# A minibinder for a Gordonia acetyltransferase

The surface covered by the binder spans several strands of the target, a ribosomal-protein-alanine acetyltransferase from Gordonia, along with the helices and loops around them. It mixes aromatic and aliphatic side chains with exposed backbone and charged groups. All structures and outcomes here are model predictions, and none has been checked by experiment.

Target sequence: MSAAERFRVRDAVADDAVPVSELRARVAAEGRWIGMEAPVDVEGLIRNFHDVLADDSAHAVVAVDDADTVVGSAGMFTVLPGVIAFGMNVAADSRRQGAGGLLLRSVLAWSRDRGAHKVILEVWPHNEAAIGLYTAHGFVREGVRRGHYRRRNGELWDVVEMGLLLQ

Starting binder, 85 residues: MRYLDIDNLDDFRFFLKRLNAYFYIVQGRTLDEPLLDFGFSEEEVRRIKEIAKKESVNEEDLKLMRKAYRKLGYELGYDGELDKD

Folding the sequences together gives this model.
């Protein structure tokens, strides 16, 4: 079964605020994939989700299964004229089944439709699956910011920067 | 132009809005977390959020606003300029 037969991507709507925020909280609790760490301010995530939906320079999409259950989400934001930054996450039990690729292609389509010339992201060096996905879509590693983010336990983590020039 | 700083409250509110959107979208975080990570104390975080709600700022407010801009503006790709809508 292809990813497009298992999942579909649609624009996020206000009713997605809770399921998207709860998904992000679950991914954060794994402690490995995104910047946010447990304990999570879920109400803050919900407020920020609504702010994204109201922001003309931003956009959000969700990946859903055939029951319309949210299994992943992506947000994107015009950070500079012509430059889009994004982030995404996928529920643990839905990973490696193509939802990430569907989300990424939606990010790229939105970016192209707005006339962007570049898409950028940050990723943890150990997130080999995400780096592989981005590389397969033409993203290039642009640098490593060494010891850039302090984690709650005091550790300093490197972050990899990747970019894709559109057209 | 790369030495321009924040000198008014409207520019500061715009900066904080974009910073919050960036960290929420890219890292899944809320504004407090990146401020603490970049070395602001909990009191400084509270003051930054309070300053954003004021109608006018004093010199101590302006110093803190500029500290936040200089420490975090680079994360938005700013080179001493504000990117407004």
């Amino acid at each position: 079964m292809s990813a497009a037969e298992r999942f579909r991507v649609r624009d996020a709507v206000a009713d997605d605020a809770v399921p998207v925020s709860e998904l992000r909280a679950r991914v954060a609790a794994e402690g490995r994939w995104i910047g946010m760490e447990a304990p999570v301010d879920v109400e803050g995530l919900i407020r920020n989700f609504h702010d994204v939906l109201a922001d003309d320079s931003a956009h959000a999409v969700v990946a859903v299964d055939d029951a319309d259950t949210v299994v992943g989400s992506a947000g994107m934001f015009t950070v500079l004229p012509g430059v889009i930054a994004f982030g995404m996450n996928v529920a643990a039990d839905s990973r490696r089944q193509g939802a990430g690729g569907l989300l990424l292609r939606s990010v790229l389509a939105w970016s192209r439709d707005r006339g962007a010339h570049k898409v950028i992201l940050e990723v943890w060096p150990h997130n080999e699956a995400a780096i592989g996905l981005y590389t397969a879509h033409g993203f290039v590693r642009e640098g490593v910011r060494r010891g850039h983010y302090r984690r709650r336990n005091g550790e300093l983590w490197d972050v990899v920067e990747m970019g894709l020039l559109l057209q | 132009m790369r030495y321009l700083d924040i000198d008014n409250l409207d520019d500061f509110r715009f900066f904080l809005k974009r910073l919050n959107a960036y960290f929420y979208i890219v890292q899944g975080r809320t504004l407090d977390e990146p401020l603490l990570d970049f070395g602001f104390s909990e009191e400084e975080v509270r003051r930054i959020k309070e300053i954003a709600k004021k109608e006018s700022v004093n010199e101590e407010d302006l110093k803190l606003m500029r500290k936040a801009y200089r420490k975090l503006g680079y994360e938005l790709g700013y080179d001493g300029e504000l990117d407004k809508d």

The binder lays helix 1 across this surface, with further contacts from the following loop and helices 2 and 4. Every swap is in the binder, and each variant is compared with its parent, the best design up to that point.

## Helix 1 and its flanks

Y22S/E33V is expected to be a much weaker binder. In the parent, Y22 of helix 1 rests on target F77 and A85 and hydrogen-bonds to target E122, while E33 of helix 2 forms a salt bridge with target R152. Serine is too short to replace the ring, and valine has no charge. Either loss could matter, but the model cannot place this variant reliably.

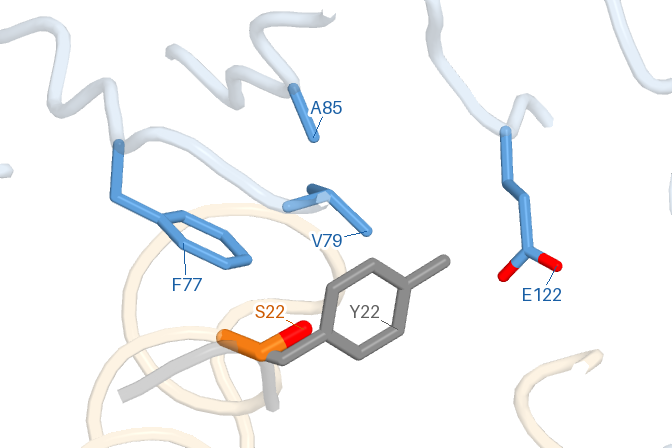
Y22S beside target F77, V79, A85 and E122, with the old side chain gray, the new one orange and target residues blue, as in all close-ups. In every panel, a dashed line is a polar contact in that particular model; some don't hold up in repeat predictions, and the text doesn't count them.

V26I/G77V is predicted to diminish binding, and its position on the target is also uncertain. Binder V26 lies against target E122, where a longer hydrocarbon may fit poorly. Binder G77 has no lasting target contact, but it sits in a loop that might need glycine's flexibility.

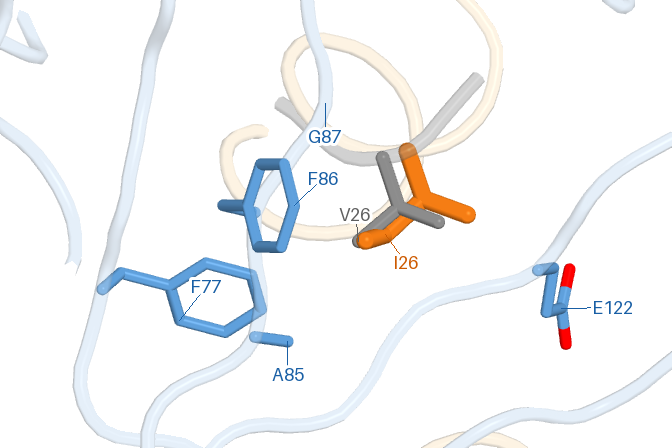
V26I with target F77, A85, F86, G87 and E122.

R18I/E33D is less likely to bind, by the model. R18 in helix 1 lies along target F77 and hydrogen-bonds to the backbone of target T78 and V79. Isoleucine cannot make those bonds and only grazes the ring. The shorter D33 keeps the salt bridge to target R152, and binder K17 gains one to target D55, so the clearest local loss is at position 18.

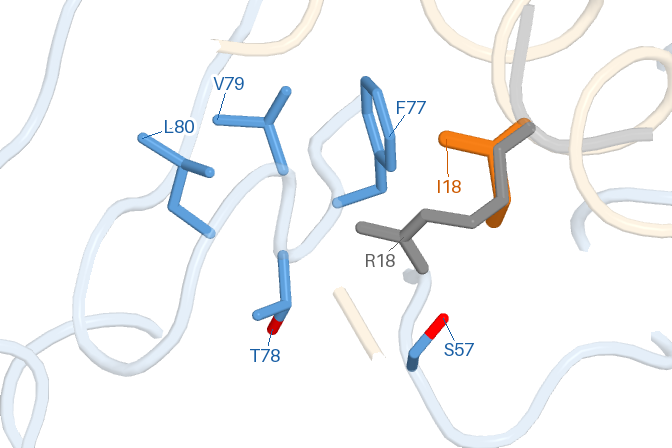
R18I with target S57, F77, T78, V79 and L80.

R18Q/R29E leaves predicted binding about unchanged. Q18 also gives up the backbone bonds, so a design can evidently do without them. In the loop after helix 1, E29 lies against target G35 and M36 as arginine did, but no longer puts a positive charge near target R151. That relief may offset a cost at position 18.

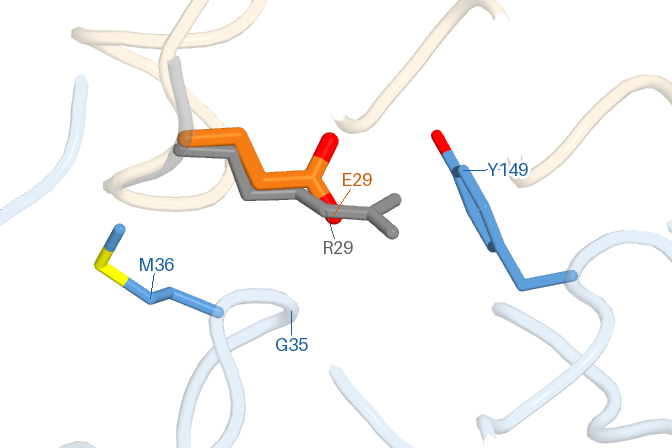
R29E with target G35, M36 and Y149.

For Y22A/F38G, the predicted effect is negative. A22 still reaches target F77 but loses target A85 and E122, and G38 in helix 2 gives up the phenylalanine's contact with target Y149. Binder Q27 also loses hydrogen bonds to target M36 and E122. Removing both rings probably leaves helix 1 less securely seated. The starting design remains the parent.

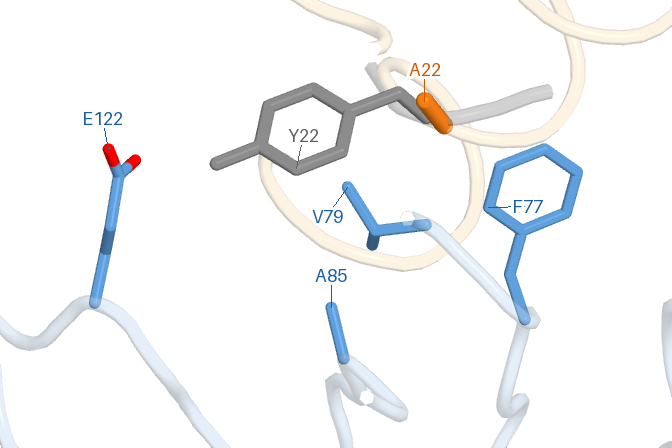
Y22A with target F77, V79, A85 and E122.

## The end of helix 1 and the following loop

Y24F/Q27M is predicted to bind more weakly. F24 keeps the tyrosine's contacts in a pocket formed by target R24, L45, N48, F49 and V52. M27 retains its backbone bonds to target G35 and M36, but trades side-chain hydrogen bonds with target E122 and Y149 for packing against those residues and W124. Binder F38 also loses touch with target Y149. This variant alone cannot show which swap is costly.

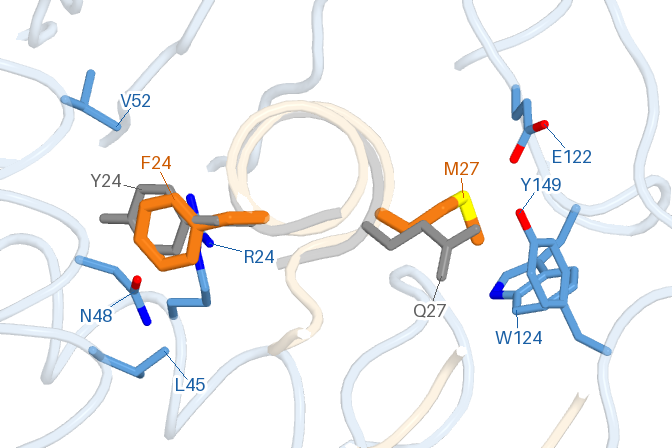
Y24F/Q27M with target R24, L45, N48, V52, E122, W124 and Y149.

R29M/K84R is predicted to boost binding and becomes the parent. Methionine removes the positive charge near target R151 and settles against target G35 and Y149, while binder Q27 gains a hydrogen bond to the G35 backbone. A flexible, uncharged chain plausibly suits this spot between a glycine and an aromatic ring. Position 84 has no steady contact in either form, which makes M29 the likelier cause, although the swaps are not tested separately.

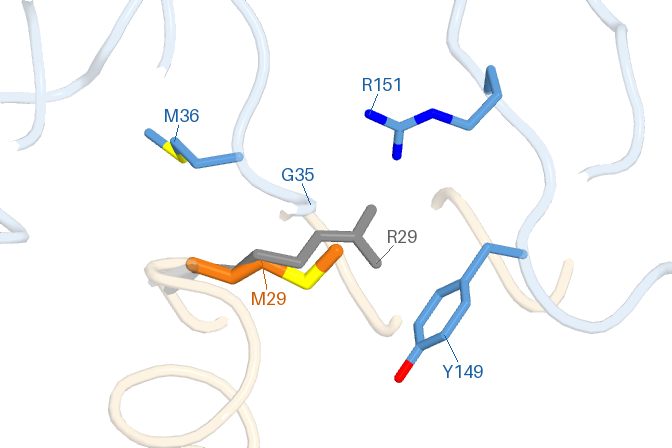
R29M with target G35, M36, Y149 and R151.

Y24H/L76E is far less likely to bind, by the model, which finds no dependable arrangement for the pair. Histidine is smaller and more polar than tyrosine and may fill the pocket by target L45, F49 and V52 poorly. L76 of helix 4 only brushes target V79 and L80, but a charge there could also disturb the binder's own fold.

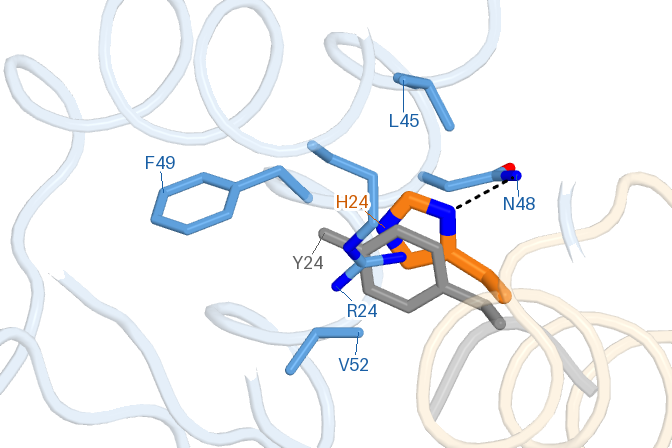
Y24H with target R24, L45, N48, F49 and V52.

The predicted effect of M29E/T30Y is strongly negative, again with no trustworthy placement. E29 replaces the methionine lying against target G35 and Y149, and Y30 puts a large ring where threonine fits against the target helix at G44 and L45. Glutamate at 29 was tolerated alongside R18Q, so crowding at position 30 is a reasonable suspect, added to the loss of methionine.

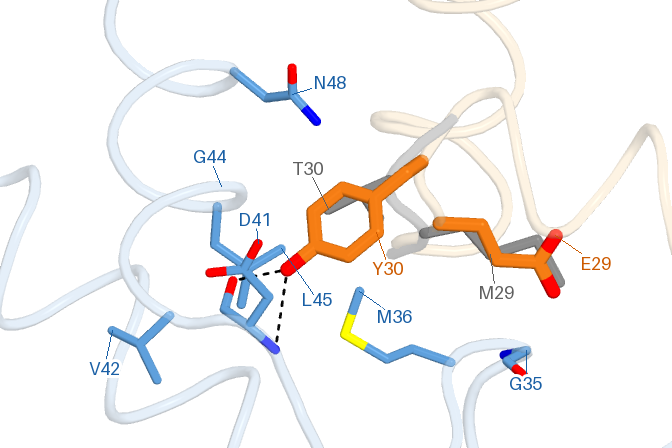
M29E/T30Y with target G35, M36, D41, G44, L45 and N48.

F23R/L76Q is expected to be a far weaker binder, and the model cannot settle where it sits. Binder F23 contacts target Y149, so arginine replaces an aromatic partner with a charge on a side of the target already rich in arginines. However, both variants that make binder L76 polar fare badly, and that leucine may share the explanation.

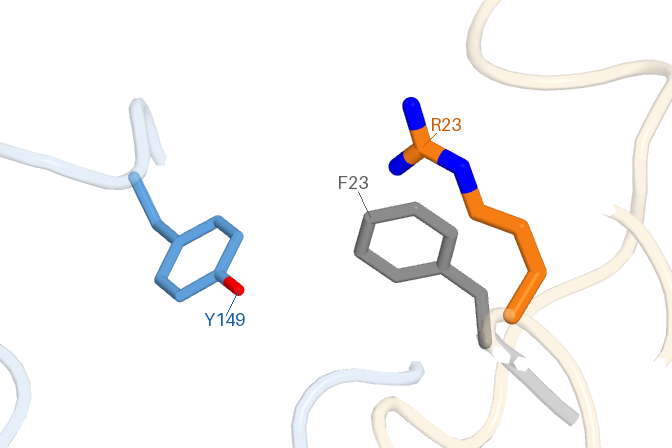
F23R with target Y149.

## Helix 2 and the arginine-rich edge

P34A/D37A is predicted to bind more tightly, and both swaps pass into the parent. D37 only skims target Y149, R150 and R151, whereas A37 forms a backbone-to-backbone hydrogen bond with target R150. Binder M1 also comes to rest on target L80. Position 34 has no steady target contact before or after. Alanine favors helices, so the two swaps may reshape helix 2 enough to bring the backbones together. Here an acid near arginines is not automatically the better choice.

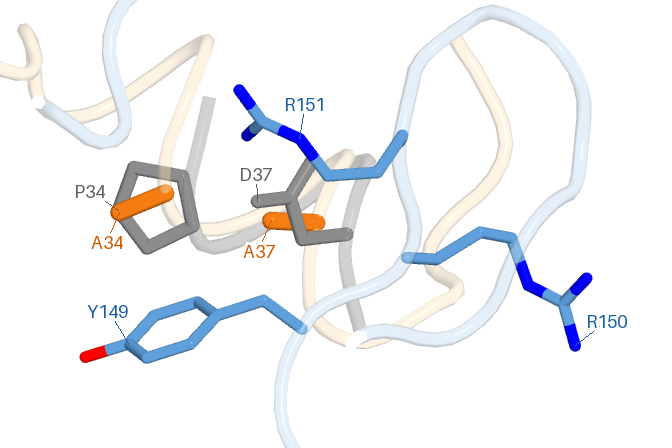
P34A/D37A with target Y149, R150 and R151.

## The buried face of helix 1

Q27M/L82V makes little difference to predicted binding. M27 loses the hydrogen bond to target E122 and some bonds to the target's G35–M36 backbone, but adds contact with target W124. Binder Y22 picks up a bond to E122, perhaps compensating, and position 82 stays clear of the target. This tolerance of methionine casts suspicion on Y24F in the earlier pairing, though the parents differ and the contacts of F24 reveal no defect.

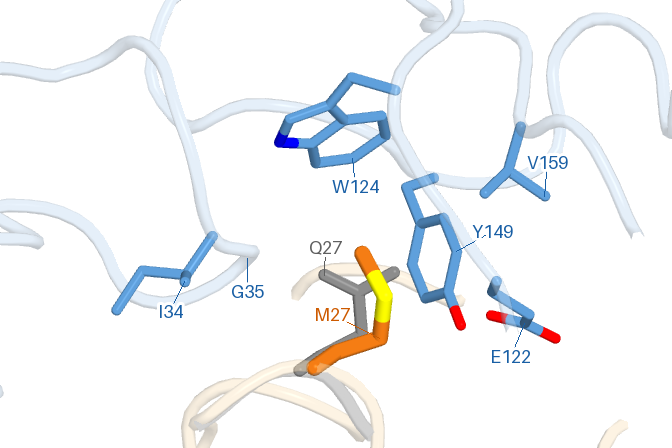
Q27M with target I34, G35, E122, W124, Y149 and V159.

Y22F/D83V is about as likely to bind as the parent, by the model. Phenylalanine covers target F77, V79 and A85 just as tyrosine does, and position 83 makes no lasting contact. In this parent Y22 has no hydrogen bond to target E122, so the hydroxyl is easily spared. Together with the serine and alanine variants, this suggests that the ring is the useful part.

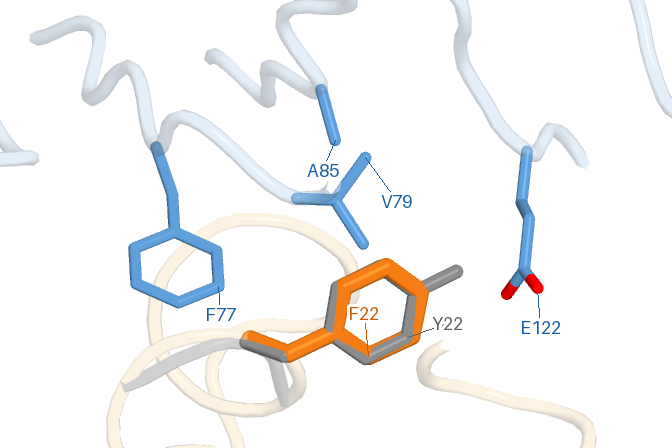
Y22F with target F77, V79, A85 and E122.

Y24I/G28N is predicted to diminish binding sharply. I24 keeps its backbone bond and packing with target R24 but loses target L45, N48, F49 and V52. In the adjoining loop, N28 goes beyond glycine's light contacts, hydrogen-bonding to target R24, N89 and the M36 backbone and touching target I34. These additions do not rescue the variant, probably because a short, branched chain leaves the pocket unfilled, though replacing a loop glycine may carry its own cost.

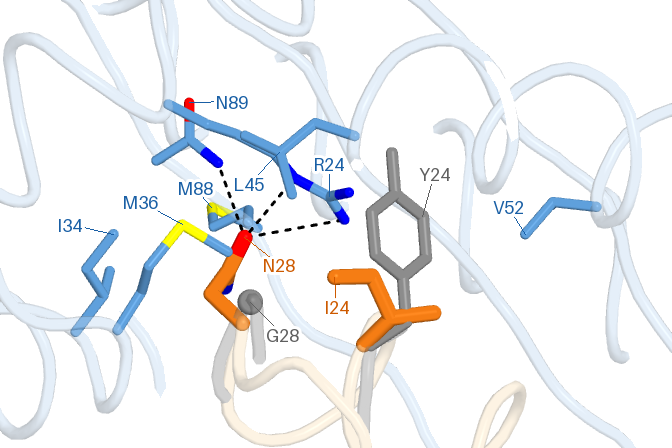
Y24I/G28N with target R24, I34, M36, L45, V52 and N89.

Y24G/L36M is much less likely to bind, by the model. G24 retains only the backbone bond to target R24, and glycine also tends to destabilize a helix. Binder residue 36 merely grazes target R150 as either leucine or methionine. The emptied pocket is therefore the most plausible cause.

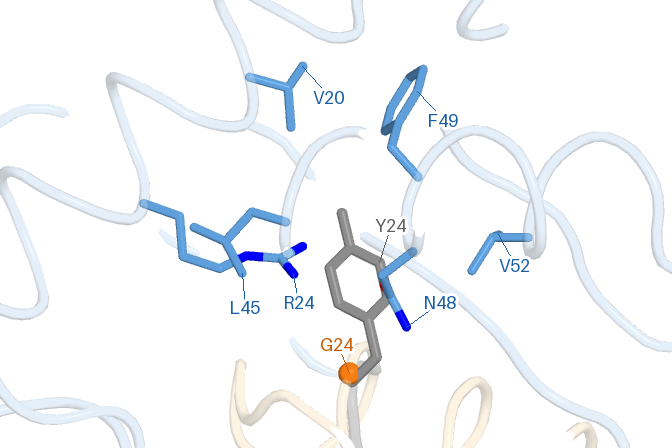
Y24G with target V20, R24, L45, N48, F49 and V52.

I25Y/E75H is predicted to bind far more weakly. Binder I25 nestles among target V52, G75, M76, F77 and F86. Tyrosine keeps the backbone bond to target G87 and reaches target A58 but loses F86, suggesting an awkward fit for the larger, polar-tipped ring. In helix 4, binder H75 loses the salt bridge to target R145 and the hydrogen bond to target H148, though it also removes a like charge near target E122. Either site could account for the decline.

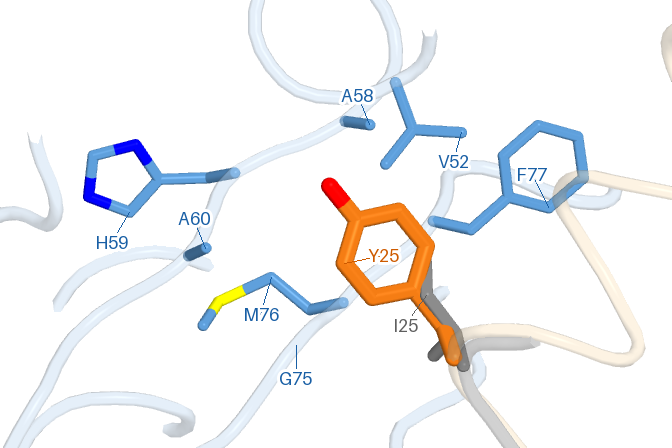
I25Y with target V52, A58, H59, A60, G75, M76 and F77.

## The complete interface

The best design carries R29M/P34A/D37A/K84R and is expected to be a much stronger binder than the start, with a confidently modelled interface.

Final binder: MRYLDIDNLDDFRFFLKRLNAYFYIVQGMTLDEALLAFGFSEEEVRRIKEIAKKESVNEEDLKLMRKAYRKLGYELGYDGELDRD

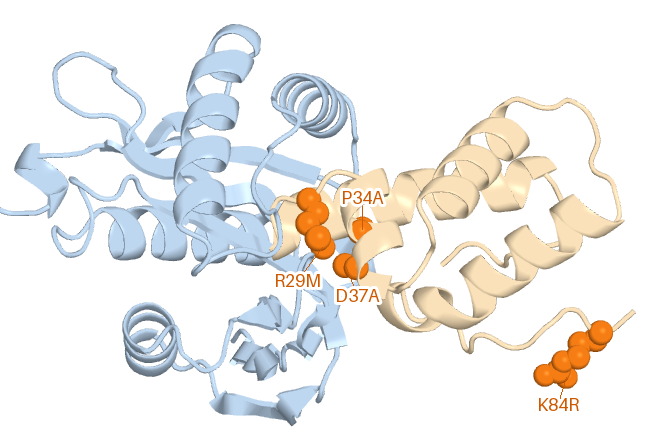
The whole final complex, with the target pale blue, the binder pale orange and side chains that differ from the start as orange spheres.

The predictions favor a hydrophobic core on binder helix 1: tyrosine at 24 for the pocket by target L45, F49 and V52, isoleucine at 25 against the target's strands, and either tyrosine or phenylalanine at 22 over target F77 and A85. Binder position 27 accepts glutamine or methionine, with its backbone bonded to the target's G35 loop.

Around this core, they favor uncharged methionine at binder position 29 and alanines at 34 and 37, where the backbone meets target R150. With less direct evidence, they support keeping binder F23 and F38 against target Y149, and the acids E33 and E75 opposite target R152 and R145. The changes to avoid, all inferred from paired swaps, are small side chains at binder positions 22 and 24, bulky rings at 25 and 30, a positive charge at 29 and polar replacements for L76.